Tuning an antibody Fv against a VapC45 PIN-like domain

The starting design was an antibody Fv that sat against helices and neighboring loops of its target, a VapC45 PIN-like domain-containing protein from Pseudomonadota.

Target: MTPKPSGDLVFFIDRSLGRKQVAQALRGAGATVEVHDDHFPQTTPDVDWLAEVGRRGWVVLSKDERIRRNRIERAALDAARVRAFFLTQQDITGQEMAELFNSALLGMTRRAVSEPAPFIFTVSRSGKFSRVK

Starting design: VH: QVQLVQSGAEVKKPGASVKVSCKASGYTYTNPLMHWVRQAPGQGLEWMGYINSKEGIAKYNEKFKGKATMTSDTSASTAYMELSSLRSDDTAVYYCARLVITPKDFRLYWGQGTTVTVSS VL: DIVMTQSPSTLSASVGDRVTITCKASQSINDYLAWYQQKPGKAPKLLISDASSLQSGVPSRFSGSGSGTEFTLTISSLQPDDFATYFCQQENKTLLTFGQGTKLEIK

Binder residues are marked HC (heavy chain) or LC (light chain) and numbered sequentially along each chain, not by an antibody scheme; unmarked residues are the target's. Every structure, gain, loss and tie here was computed rather than measured.

HC P32 and HC L33 lay over the A29–G30 stretch, while HC Y50 and HC N52 hydrogen-bonded to the backbone of G28 and R27, respectively, and HC K54 to T32. HC L99, HC I101, HC P103 and HC F106 lined the helix from L106 to V113. LC K93 rested on S103, and LC Y32 on R110, which formed salt bridges with LC D50 and LC E91. Each round was compared with the baseline, the best design up to then.

Round 1 made HC Y29R/T102E. The tyrosine, in CDR-H1, had grazed S6 and G7, and the threonine, in CDR-H3, had grazed V113. Predicted binding improved greatly, and the pair became part of the baseline. The arginine only brushed G7 and V113, and the glutamate V113, so the contacts did not explain the gain.

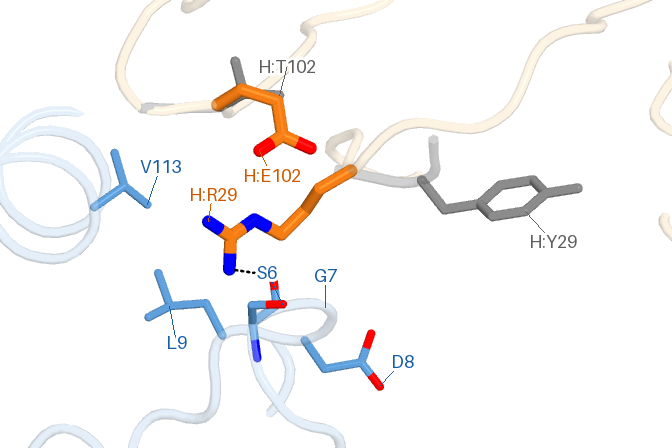
HC Y29R/T102E near S6, G7 and V113, with old side chains gray, new ones orange and target residues blue. Here and below, any dashes link polar atoms that lie close in one sampled model; the text follows the consensus of the predictions, so the two can differ.

Round 2 tried HC N52T/E102F. The CDR-H2 asparagine had hydrogen-bonded to the backbone of R27 and G28, while the glutamate skimmed V113. Versus the baseline, the variant was predicted to bind far worse. It could not be placed reliably on the target. Threonine may have been too short to keep those bonds, though the bulky phenylalanine could also have contributed.

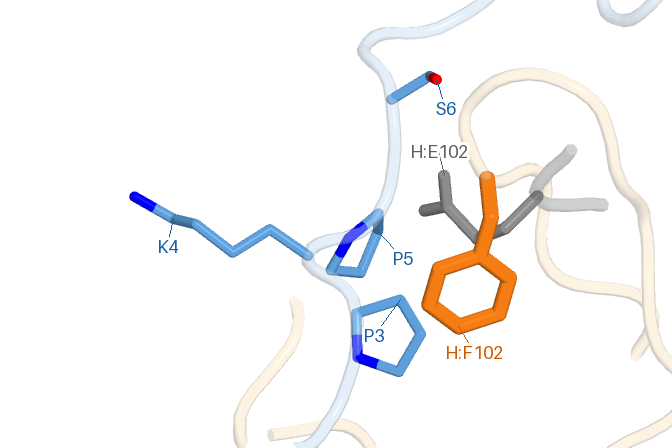
HC E102F beside target residues P3 to S6.

Round 3 combined HC F106Q/LC Y32W. The CDR-H3 phenylalanine had covered T109, R110 and V113; the CDR-L1 tyrosine had leaned on R110 and R111, hydrogen-bonding to the latter. Binding was expected to fall sharply. Glutamine kept R110 and bonded to S114, while tryptophan met G107 and R110. New contacts elsewhere did not compensate. Losing nonpolar cover over the helix was a plausible cause, but neither substitution was isolated.

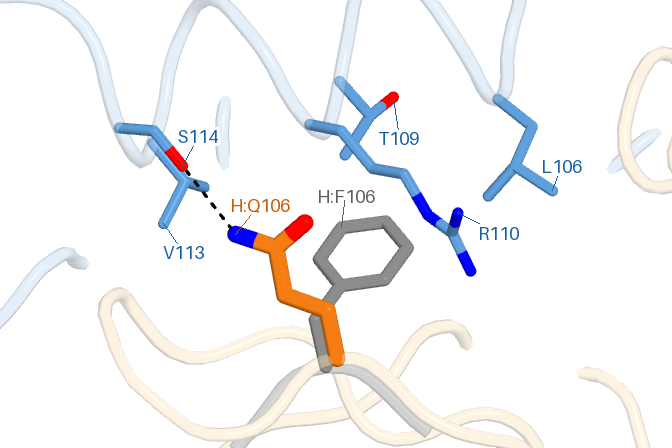
HC F106Q with T109, R110, V113 and S114.

Round 4 made HC F106Y alone, adding a hydroxyl to the ring that lay on T109, R110 and V113. Computed binding weakened greatly relative to the baseline. Yet tyrosine kept all those neighbors and added a hydrogen bond to the R110 backbone, so the contacts offered no explanation. Perhaps stripping water from a polar group here cost more than a new bond repaid, which would also fit glutamine.

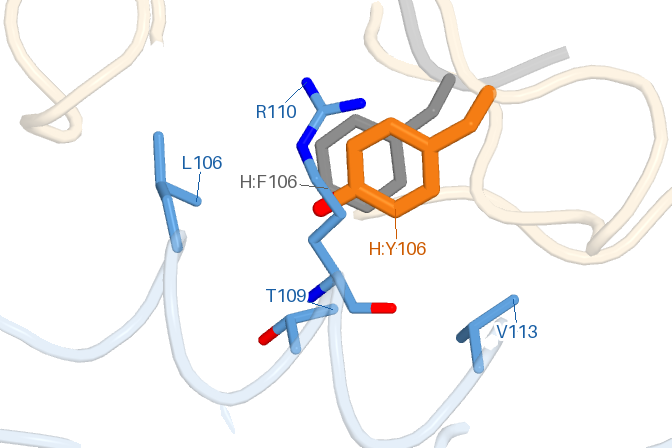
HC F106Y with L106, T109, R110 and V113.

Round 5 tested HC L33F/LC N92T. The CDR-H1 leucine had rested on A29 and G30, and the CDR-L3 asparagine had brushed S103, L106 and G107. Versus the baseline, modelled binding was far worse. Phenylalanine kept the leucine's partners and threonine grazed N102 and S103, but HC N52 lost its bond to R27. The larger ring may have pushed the neighboring loop out of register, though its effect was not separated from the threonine's.

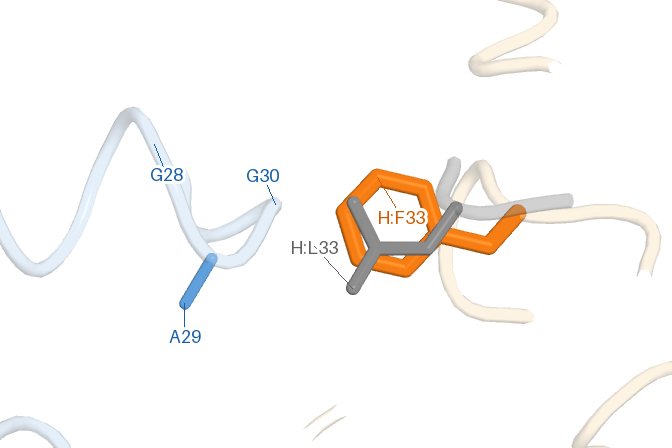
HC L33F beside G28, A29 and G30.

Round 6 introduced HC R29Y/LC T94I. The arginine had lightly touched G7 and V113, and the CDR-L3 threonine had sat against L106. Binding was expected to hold about level, and the baseline stayed. Tyrosine reached P5, and isoleucine remained on L106. Either both substitutions mattered little or their effects cancelled.

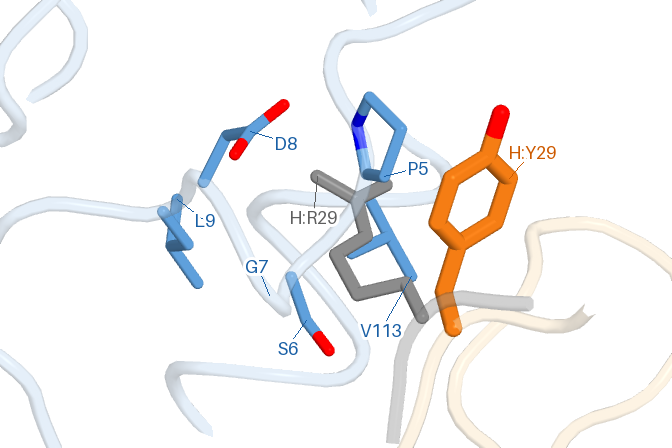
HC R29Y near P5, G7 and V113.

Round 7 made HC Y50I in CDR-H2, where tyrosine had hydrogen-bonded to the G28 backbone. Predicted binding was much weaker than the baseline's. Isoleucine found no lasting contact, and the bond from HC N52 to R27 disappeared too, although contacts formed elsewhere. The tyrosine's reach and hydroxyl probably helped hold this loop against the target's backbone.

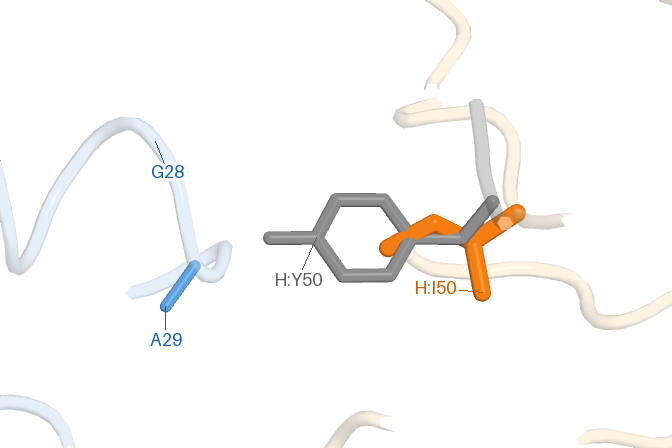
HC Y50I with G28 and A29.

Round 8 changed CDR-L3 with LC K93Y/T94I. Lysine had lain against S103 and hydrogen-bonded to it, while threonine touched L106. Versus the baseline, the pair was predicted to bind better, and it was carried forward. Tyrosine stayed on S103 without the bond, and isoleucine on L106. More nonpolar surface probably suited this part of the helix, although neither substitution could be credited alone.

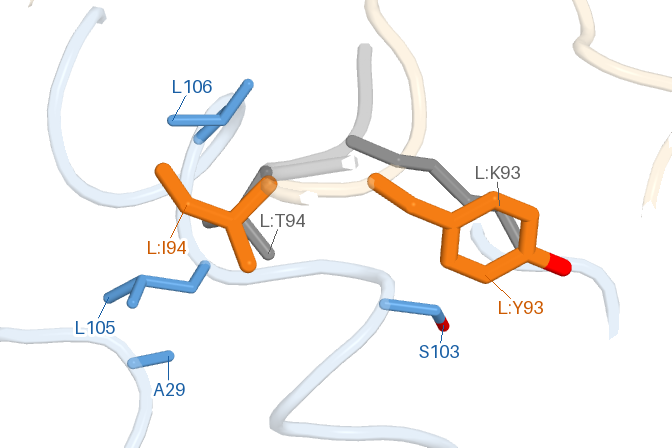
LC K93Y/T94I with A29, S103, L105 and L106.

Round 9 tried HC R29Y/E55R. In the new baseline, the arginine lay on S6 and hydrogen-bonded to the G7 backbone, and the CDR-H2 glutamate grazed R27. Binding was expected to fall steeply. Tyrosine spread over P5 to G7 without that bond, and HC R55 pressed its positive charge close to R27. HC N31 lost its bond to the A29 backbone, and HC P103 left V113. Charge repulsion and the missing bonds may both have mattered.

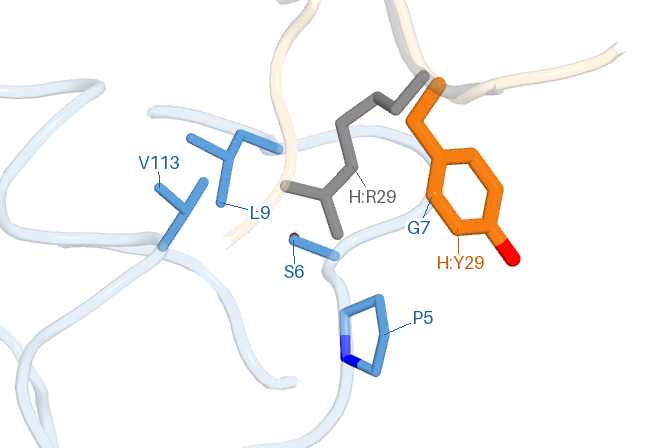
HC R29Y beside P5, S6 and G7.

Round 10 made HC N52I alone, replacing the amide bonded to the R27 backbone. Computed binding weakened greatly relative to the baseline, and no trustworthy pose emerged. Isoleucine's side chain cannot hydrogen-bond, and like the earlier threonine it branches near the backbone. The site seemed to need asparagine's shape as well as its polarity.

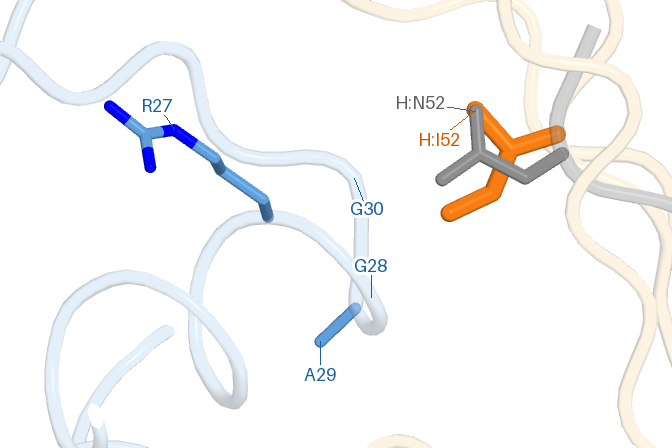
HC N52I laid onto the earlier design's pose, with target residues R27 to G30.

Round 11 paired HC R29Y/LC L95Q. The arginine had engaged S6 and G7, whereas the CDR-L3 leucine had no consistent target partner. Versus the baseline, predicted binding was worse. Tyrosine touched G7 without a hydrogen bond, glutamine found no partner either, and HC P103 again left V113. The lost bond was a likely contributor, though an indirect effect of glutamine remained possible.

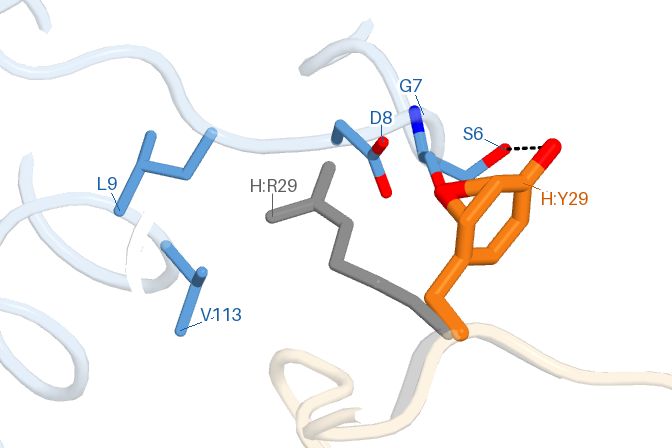
HC R29Y with S6, G7 and V113.

Round 12 tested HC R29Y/LC N30D, replacing the same arginine at S6 and G7 and a CDR-L1 asparagine that brushed G127. Binding was expected to fall far below the baseline's. The pose shifted: tyrosine only skimmed D8, aspartate formed a salt bridge with R111, and HC F106 came off T109. The loss of the arginine's hold may have outweighed the new contacts.

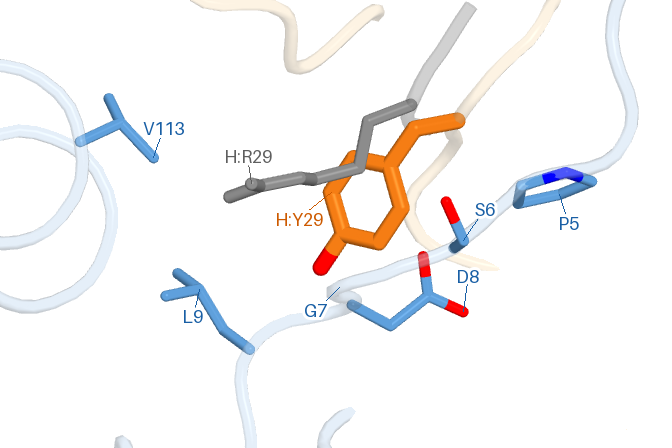
HC R29Y near S6, G7 and D8.

Round 13 made LC N30D by itself, at the asparagine that grazed G127. Predicted binding improved relative to the baseline, and the substitution was kept. Aspartate had no persistent contact, while HC E55 settled against R27 and HC F106 left V113. These contacts did not explain the gain, though longer-range attraction to R111 or K128 was conceivable. Since round 12 differed only by HC R29Y, the comparison tied that round's loss to the replacement of the arginine.

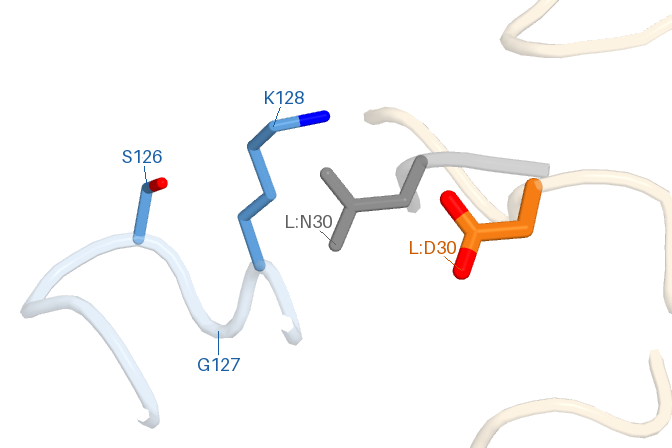
LC N30D near S126, G127 and K128.

Round 14 combined HC L33F/P103I. The leucine had covered A29 and G30, and the CDR-H3 proline V113. Versus the baseline, the variant was predicted to bind far worse. Its placement was too uncertain to read contacts from. Crowding by the ring, loss of proline's restraint on the loop, or both could have been responsible.

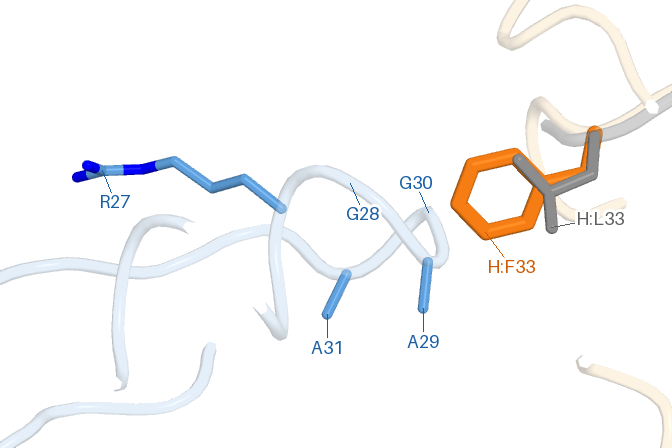
HC L33F laid onto the earlier design's pose, with target residues R27 to A31.

The best design came from round 13 and carried HC Y29R/T102E and LC N30D/K93Y/T94I. It was predicted to bind far better than the start, with a confidently modelled interface.

Final design: VH: QVQLVQSGAEVKKPGASVKVSCKASGYTRTNPLMHWVRQAPGQGLEWMGYINSKEGIAKYNEKFKGKATMTSDTSASTAYMELSSLRSDDTAVYYCARLVIEPKDFRLYWGQGTTVTVSS VL: DIVMTQSPSTLSASVGDRVTITCKASQSIDDYLAWYQQKPGKAPKLLISDASSLQSGVPSRFSGSGSGTEFTLTISSLQPDDFATYFCQQENYILLTFGQGTKLEIK

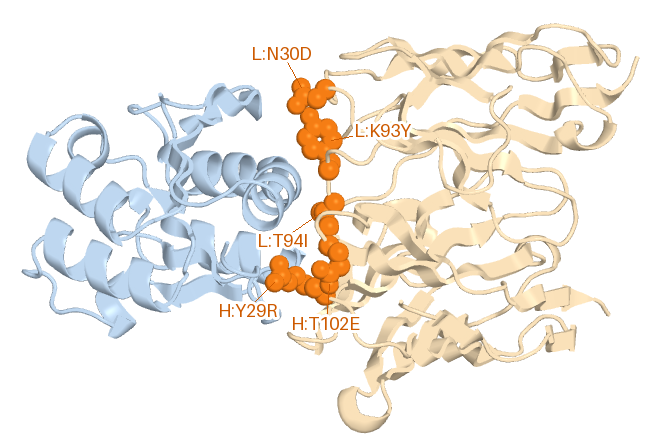
The whole final complex, with the target pale blue, the binder pale orange and side chains that differ from the start as orange spheres.

Overall, the predictions favored hydrogen bonds to the target's backbone: tyrosine at HC 50 for G28, asparagine at HC 52 for R27 and G28, and arginine at HC 29 for G7. Along the L106–V113 helix, the favored design kept nonpolar HC L99, HC I101, HC P103 and HC F106, with LC Y32 against R110. The predictions also preferred tyrosine and isoleucine together at LC 93 and LC 94, over S103 and L106, and aspartate at LC 30 on the rim.

They disfavored isoleucine at HC 50 or HC 52 and added polarity at HC 106. On the weaker evidence of paired substitutions, they also argued against phenylalanine in place of HC L33 and a positive charge at HC 55 facing R27.